# Mutating a minibinder against ZapA

The target was cell division protein ZapA from Micromonospora.

Target sequence: MATFHQQHQTVQYQVNGETVHVNEGSRHLVEKIDELIAQVGRAENADELVPVVDCLEQARAASAGGDQGRAVTMLRRAAEVAAPVAAVMTSITAVVQGFQ

Starting binder sequence: SEEEEEEELEELERELRNAERQLARARQDLADARRAFLRAERKFEASGSPSAAKAMERWLRKMRFFFYMLGRYRGRIREVEALIERLEERLR

Every structure and every effect on binding described here came from computation, not from measurement.

## Charged contacts around target Arg42, Asp47 and Glu57

Step 1. The short version for R34W/E45Q/R74I: likely far worse binding than the starting design. Binder Arg34, on the first helix, had rested against target Gly41 and Arg42 and hydrogen-bonded to the Arg42 backbone. Binder Glu45 had no steady partner, and binder Arg74 only grazed target Asp47, Val50 and Pro51. The variant could not be placed reliably on the target, and the starting design remained the current lead.

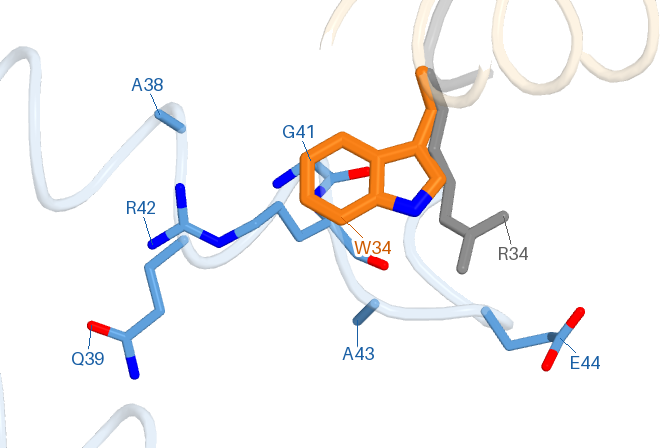
R34W overlaid on the earlier pose near target Gly41, Arg42 and Glu44, with the old side chain gray, the new one orange and target residues blue. Dashes in these pictures mark polar contacts in a single prediction; the text follows the consensus of the predictions, so the two can differ.

Step 2. R34W alone vs. the current lead: predicted to be far weaker. This mutation was enough to leave the binder without a dependable binding position. Tryptophan is rigid and bulky, and it probably could not reproduce the flexible reach that let arginine donate a hydrogen bond to the target backbone.

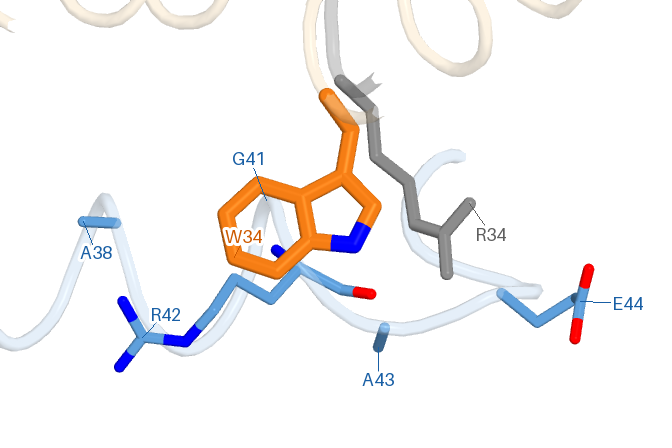
R34W superimposed on the earlier pose, beside target Ala38, Gly41, Arg42, Ala43 and Glu44.

Step 3. According to the structural model, R27K/R64E greatly decreased binding to the target. Binder Arg27 had formed a salt bridge with target Asp47. Binder Arg64, on the second helix, had lain against target Ile37 and Arg60 while pairing with target Glu57. Reversing its charge may have turned that pairing into repulsion, but the variant's placement was uncertain and this step did not separate the mutations.

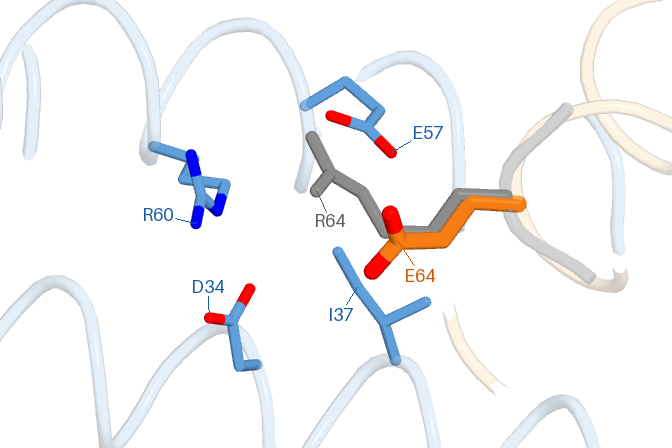
R64E laid onto the earlier pose, with target Asp34, Ile37, Glu57 and Arg60.

Step 4. The short version for R34Q/E41D/M63F: likely much worse binding. Glutamine shortened the side chain that had reached the backbone of target Arg42, and aspartate shortened binder Glu41, that arginine's salt-bridge partner. Phenylalanine put a stiff ring where binder Met63 had covered target Gly41. Any of these could have contributed, and no trustworthy complex emerged to distinguish them.

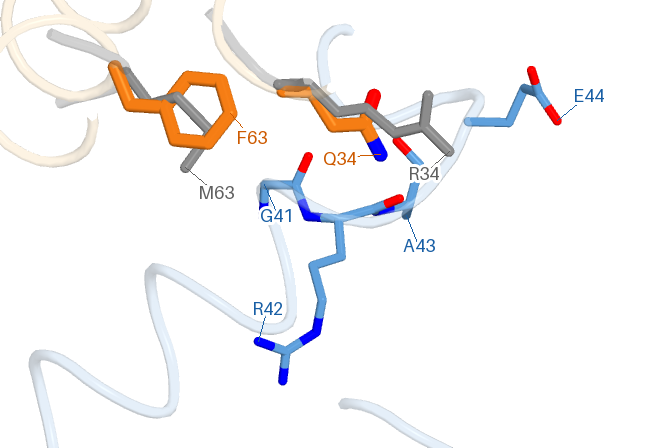
R34Q and M63F overlaid on the earlier pose, near target Gly41, Arg42, Ala43 and Glu44.

Step 5. R27N/R34E/M63L vs. the current lead: far weaker in the prediction. Asparagine at binder position 27 had no charge to offer target Asp47, and glutamate at 34 could not donate arginine's hydrogen bond. Leucine at 63 also changed the shape presented to target Gly41. With no settled arrangement for the variant, these remained possible causes only.

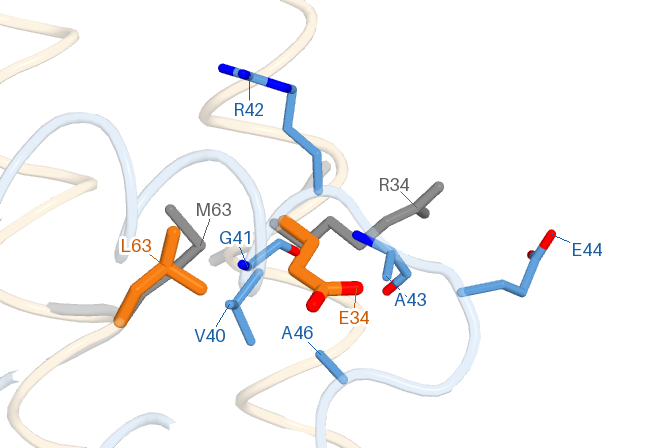
R34E and M63L superimposed on the earlier pose, with target Val40, Gly41, Arg42, Glu44 and Ala46.

## The nonpolar surface from target Ala38 to Val53

Step 6. According to the structural model, F37Q/R64K/R74W sharply decreased binding. Binder Phe37 had leaned on target Phe4 and Ala38, nonpolar partners that glutamine would be expected to suit less well. Lysine kept the charge of binder Arg64 with less reach toward target Glu57, and tryptophan added bulk at the interface rim. The variant had no reliable placement, and the loss could not be assigned to one mutation.

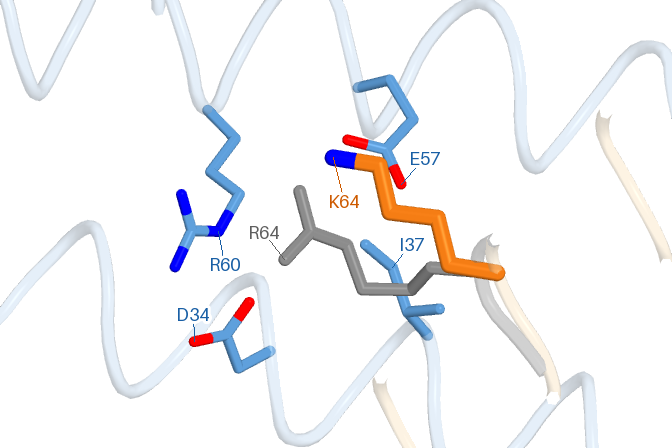
R64K laid onto the earlier pose, among target Asp34, Ile37, Glu57 and Arg60.

Step 7. The short version for L30H/F44I/F67V: likely far worse binding. Binder Phe67 had spread across target Val40, Gly41, Ala46, Val50 and Val53, a patch that valine was probably too small to cover. Binder Leu30 had touched target Ala46, whereas binder Phe44 only brushed target Thr3 and Phe4. Lost hydrophobic packing was a plausible cause, although the new complex was too uncertain to confirm it.

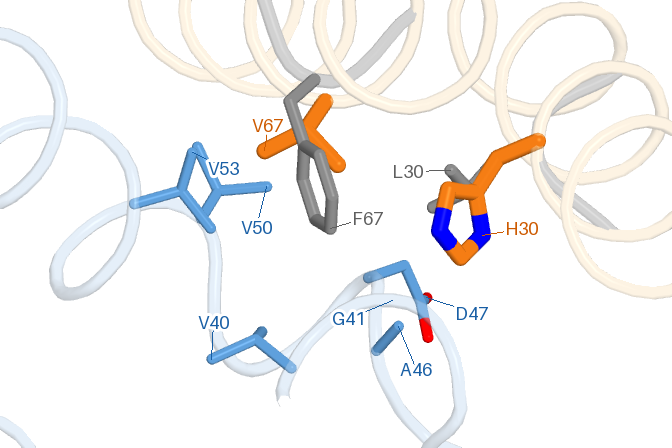
F67V and L30H overlaid on the earlier pose, with target Val40, Gly41, Ala46, Val50 and Val53.

Step 8. L30Q vs. the current lead: computed to be much weaker. The contact between binder Leu30 and target Ala46 had looked modest, yet changing this residue alone left no convincing complex. A polar amide was presumably a poor partner for the alanine's methyl group.

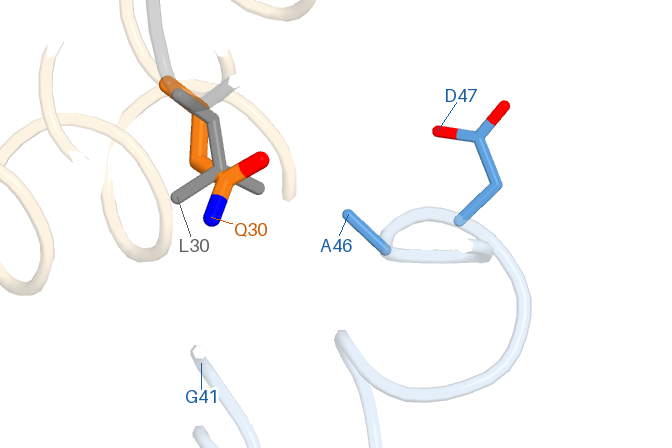
L30Q beside target Gly41, Ala46 and Asp47.

Step 9. According to the structural model, L30I greatly decreased binding to the target. Isoleucine matches leucine in size and hydrophobicity but branches closer to the backbone, and again the binder found no well-defined position. This suggested that the fit against target Ala46 depended on shape as well as nonpolar character. The starting design was still the current lead.

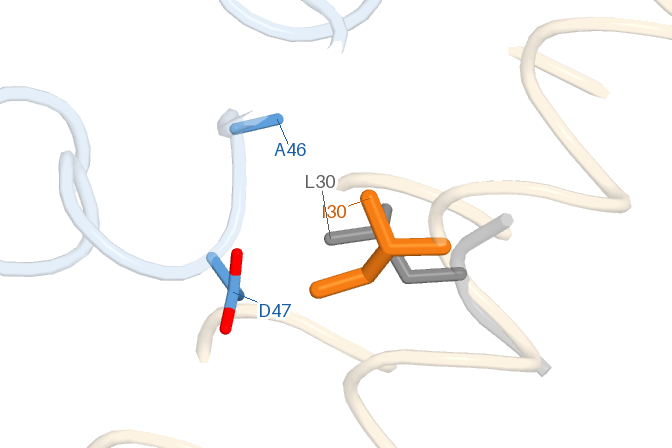
L30I superimposed on the earlier pose, next to target Ala46 and Asp47.

## The rim at target Asp47 and positions outside the interface

Step 10. The short version for R27K/F65E: likely better binding. Binder Lys27 still lay against target Asp47, though without the salt bridge that arginine had made. Binder Arg74 now paired with that aspartate, and binder Arg34 gained contact with target Glu44. Binder position 65 had no steady target contact before or after.

Neither mutation could be credited alone, but the tolerance for Lys27 here pointed to R64E as the likelier problem in step 3. The variant became the current lead, carrying both mutations forward.

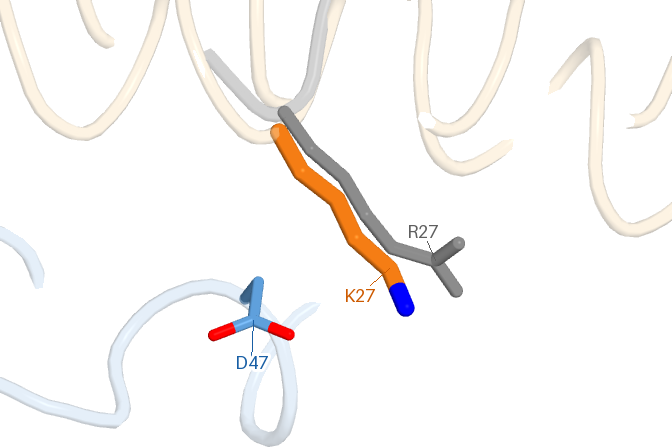
R27K next to target Asp47.

Step 11. E15D vs. the current lead: predicted to be about equivalent. Neither glutamate nor aspartate at binder position 15 made a lasting contact with the target, and the charge was unchanged. The mutation was not kept.

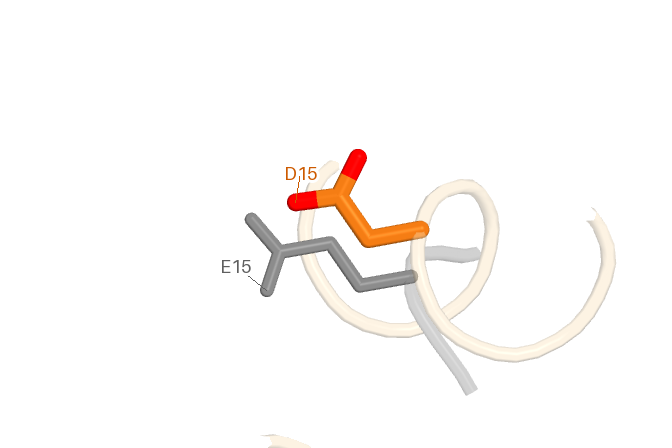
E15D, with no target residue close enough to be drawn.

Step 12. According to the structural model, V80A decreased binding to the target. Binder position 80 had no steady target partner with either side chain. Elsewhere, binder Arg74 lost its salt bridge and backbone hydrogen bond to target Asp47 and settled against target Val50. The smaller alanine may have altered packing within the binder, but direct contacts did not explain the effect. Val80 was retained.

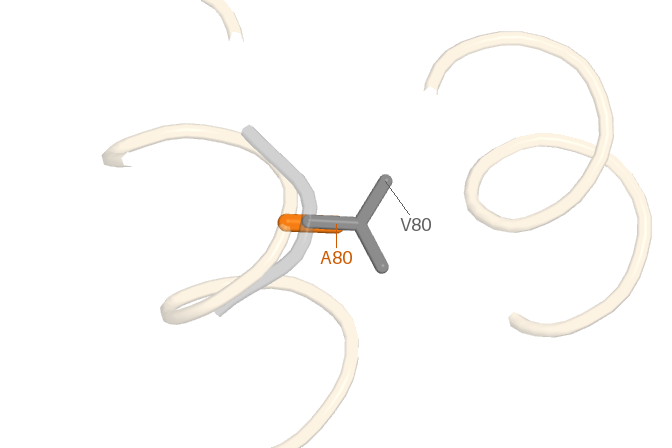
V80A, with no target residue within drawing range.

## The edge near target Phe4

Step 13. The short version for F44I/M56K/L87V: likely better binding. Binder Phe44 had skimmed target Phe4 and Gln6, while Ile44 made no steady contact. Binder Met56 had rested on target Phe4, while Lys56 sat near the like charge of target Arg42. Binder position 87 stayed out of steady contact. Lost packing and a possible repulsion did not account for the gain, and no mutation was tested alone. All three were carried into the current lead.

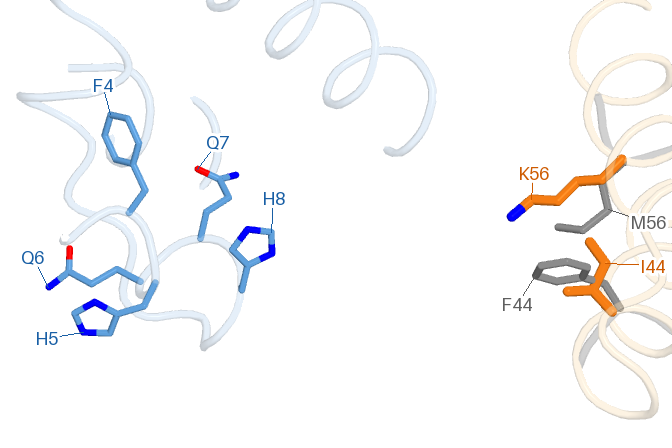
F44I and M56K near target Phe4, His5, Gln6, Gln7 and His8.

## The stretch from target Gly41 to Val50

Step 14. L30W vs. the current lead: modelled as far weaker. Binder Leu30 had contacted target Ala46 and Asp47, whereas Trp30 contacted target Gly41 and Ala46. Binder Arg34 gained a hydrogen bond to the target Gly41 backbone but lost its packing against target Ala43, and binder Arg74 picked up target Val50. The large ring appeared to rearrange its surroundings, and the new contacts did not compensate. As with glutamine and isoleucine, the result suggested a site fitted closely to leucine, which was kept.

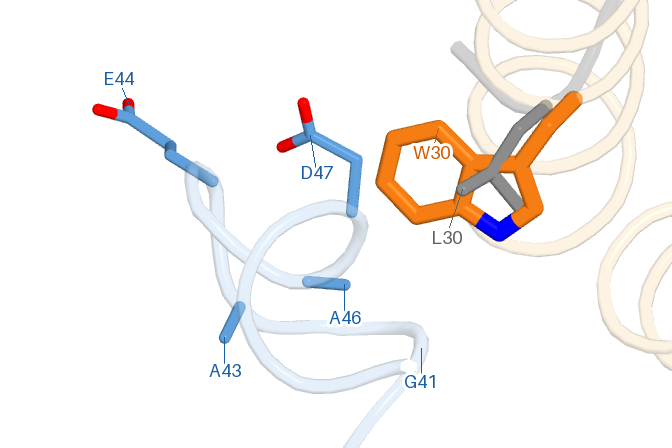
L30W among target Gly41, Ala43, Glu44, Ala46 and Asp47.

Step 15. According to the structural model, E41S/L70P greatly decreased binding. Serine could not keep the salt bridge between binder Glu41 and target Arg42. Binder Leu70 had sat against target Asp47 and Val50, and proline, which lacks a backbone amide hydrogen, probably disturbed the second helix there. The variant could not be positioned with confidence, and either mutation or both may have been responsible.

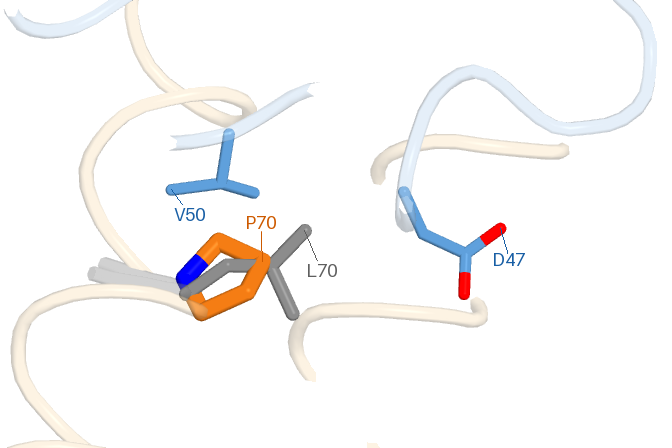
L70P laid onto the earlier pose, beside target Asp47 and Val50.

Step 16. The short version for L70I: likely better binding. Binder Leu70 had touched both target Asp47 and Val50, while Ile70 kept only the valine. Its different branching may have suited that nonpolar partner while leaving room around the charged aspartate. The same swap had been very costly at binder position 30, so its value evidently depended on local geometry. L70I joined the current lead.

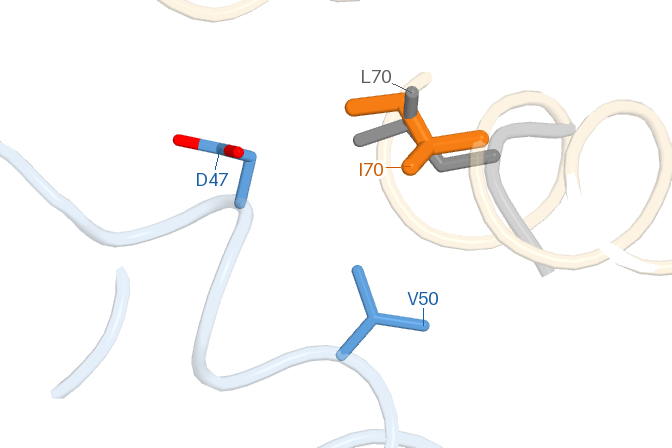
L70I beside target Asp47 and Val50.

Step 17. E41S/R74K vs. the current lead: predicted to be far weaker. Serine again removed the charge that paired with target Arg42. Binder Arg74 had held target Asp47 through both a salt bridge and a backbone hydrogen bond, which lysine's lone amino group might struggle to make together. No dependable complex was obtained. E41S had now appeared in two large losses, but never alone, so its share stayed unresolved. Neither mutation was kept.

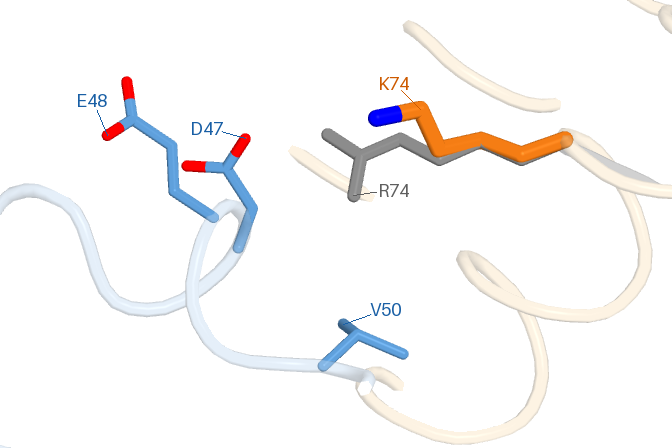
R74K overlaid on the earlier pose, with target Asp47, Glu48 and Val50.

## The interface as a whole

The best design overall came from step 16 and carried R27K/F44I/M56K/F65E/L70I/L87V. It was predicted to bind far better than the starting design, with a confidently modelled interface in which binder Lys27 and Arg74 both formed salt bridges to target Asp47.

Final binder sequence: SEEEEEEELEELERELRNAERQLARAKQDLADARRAFLRAERKIEASGSPSAAKAKERWLRKMREFFYMIGRYRGRIREVEALIERVEERLR

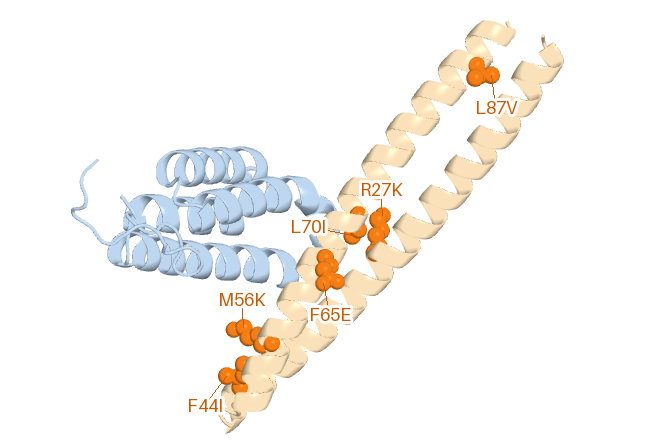
The whole final complex, with the target pale blue, the binder pale orange and the side chains that differ from the start as orange spheres.

The predictions favored a binder with a closely fitted nonpolar center. On the binder, that meant leucine at 30 against target Ala46, isoleucine at 70 against target Val50, and a broad aromatic side chain at 67 across target Val40, Gly41, Ala46 and Val53. Binder Phe37, Leu38, Leu60 and Met63 extended the packing over target Ile37, Ala38, Gly41 and Arg42.

Around that center, they favored long, charged side chains: binder Arg34 reaching the backbone of target Arg42 and Ala43, binder Glu41 opposite target Arg42, binder Arg64 opposite target Glu57, and binder Lys27 and Arg74 at target Asp47. Single mutations supported the preferences at binder positions 30, 34 and 70, while the others rested on modelled contacts and combined mutations.

The predictions argued most directly against glutamine, isoleucine or tryptophan at binder position 30, tryptophan at 34, and alanine at 80, even though that position lay outside the interface. With less certainty, they also disfavored shortening or reversing the salt-bridging side chains at 41, 64 and 74, shrinking Phe67, and placing proline in the second helix.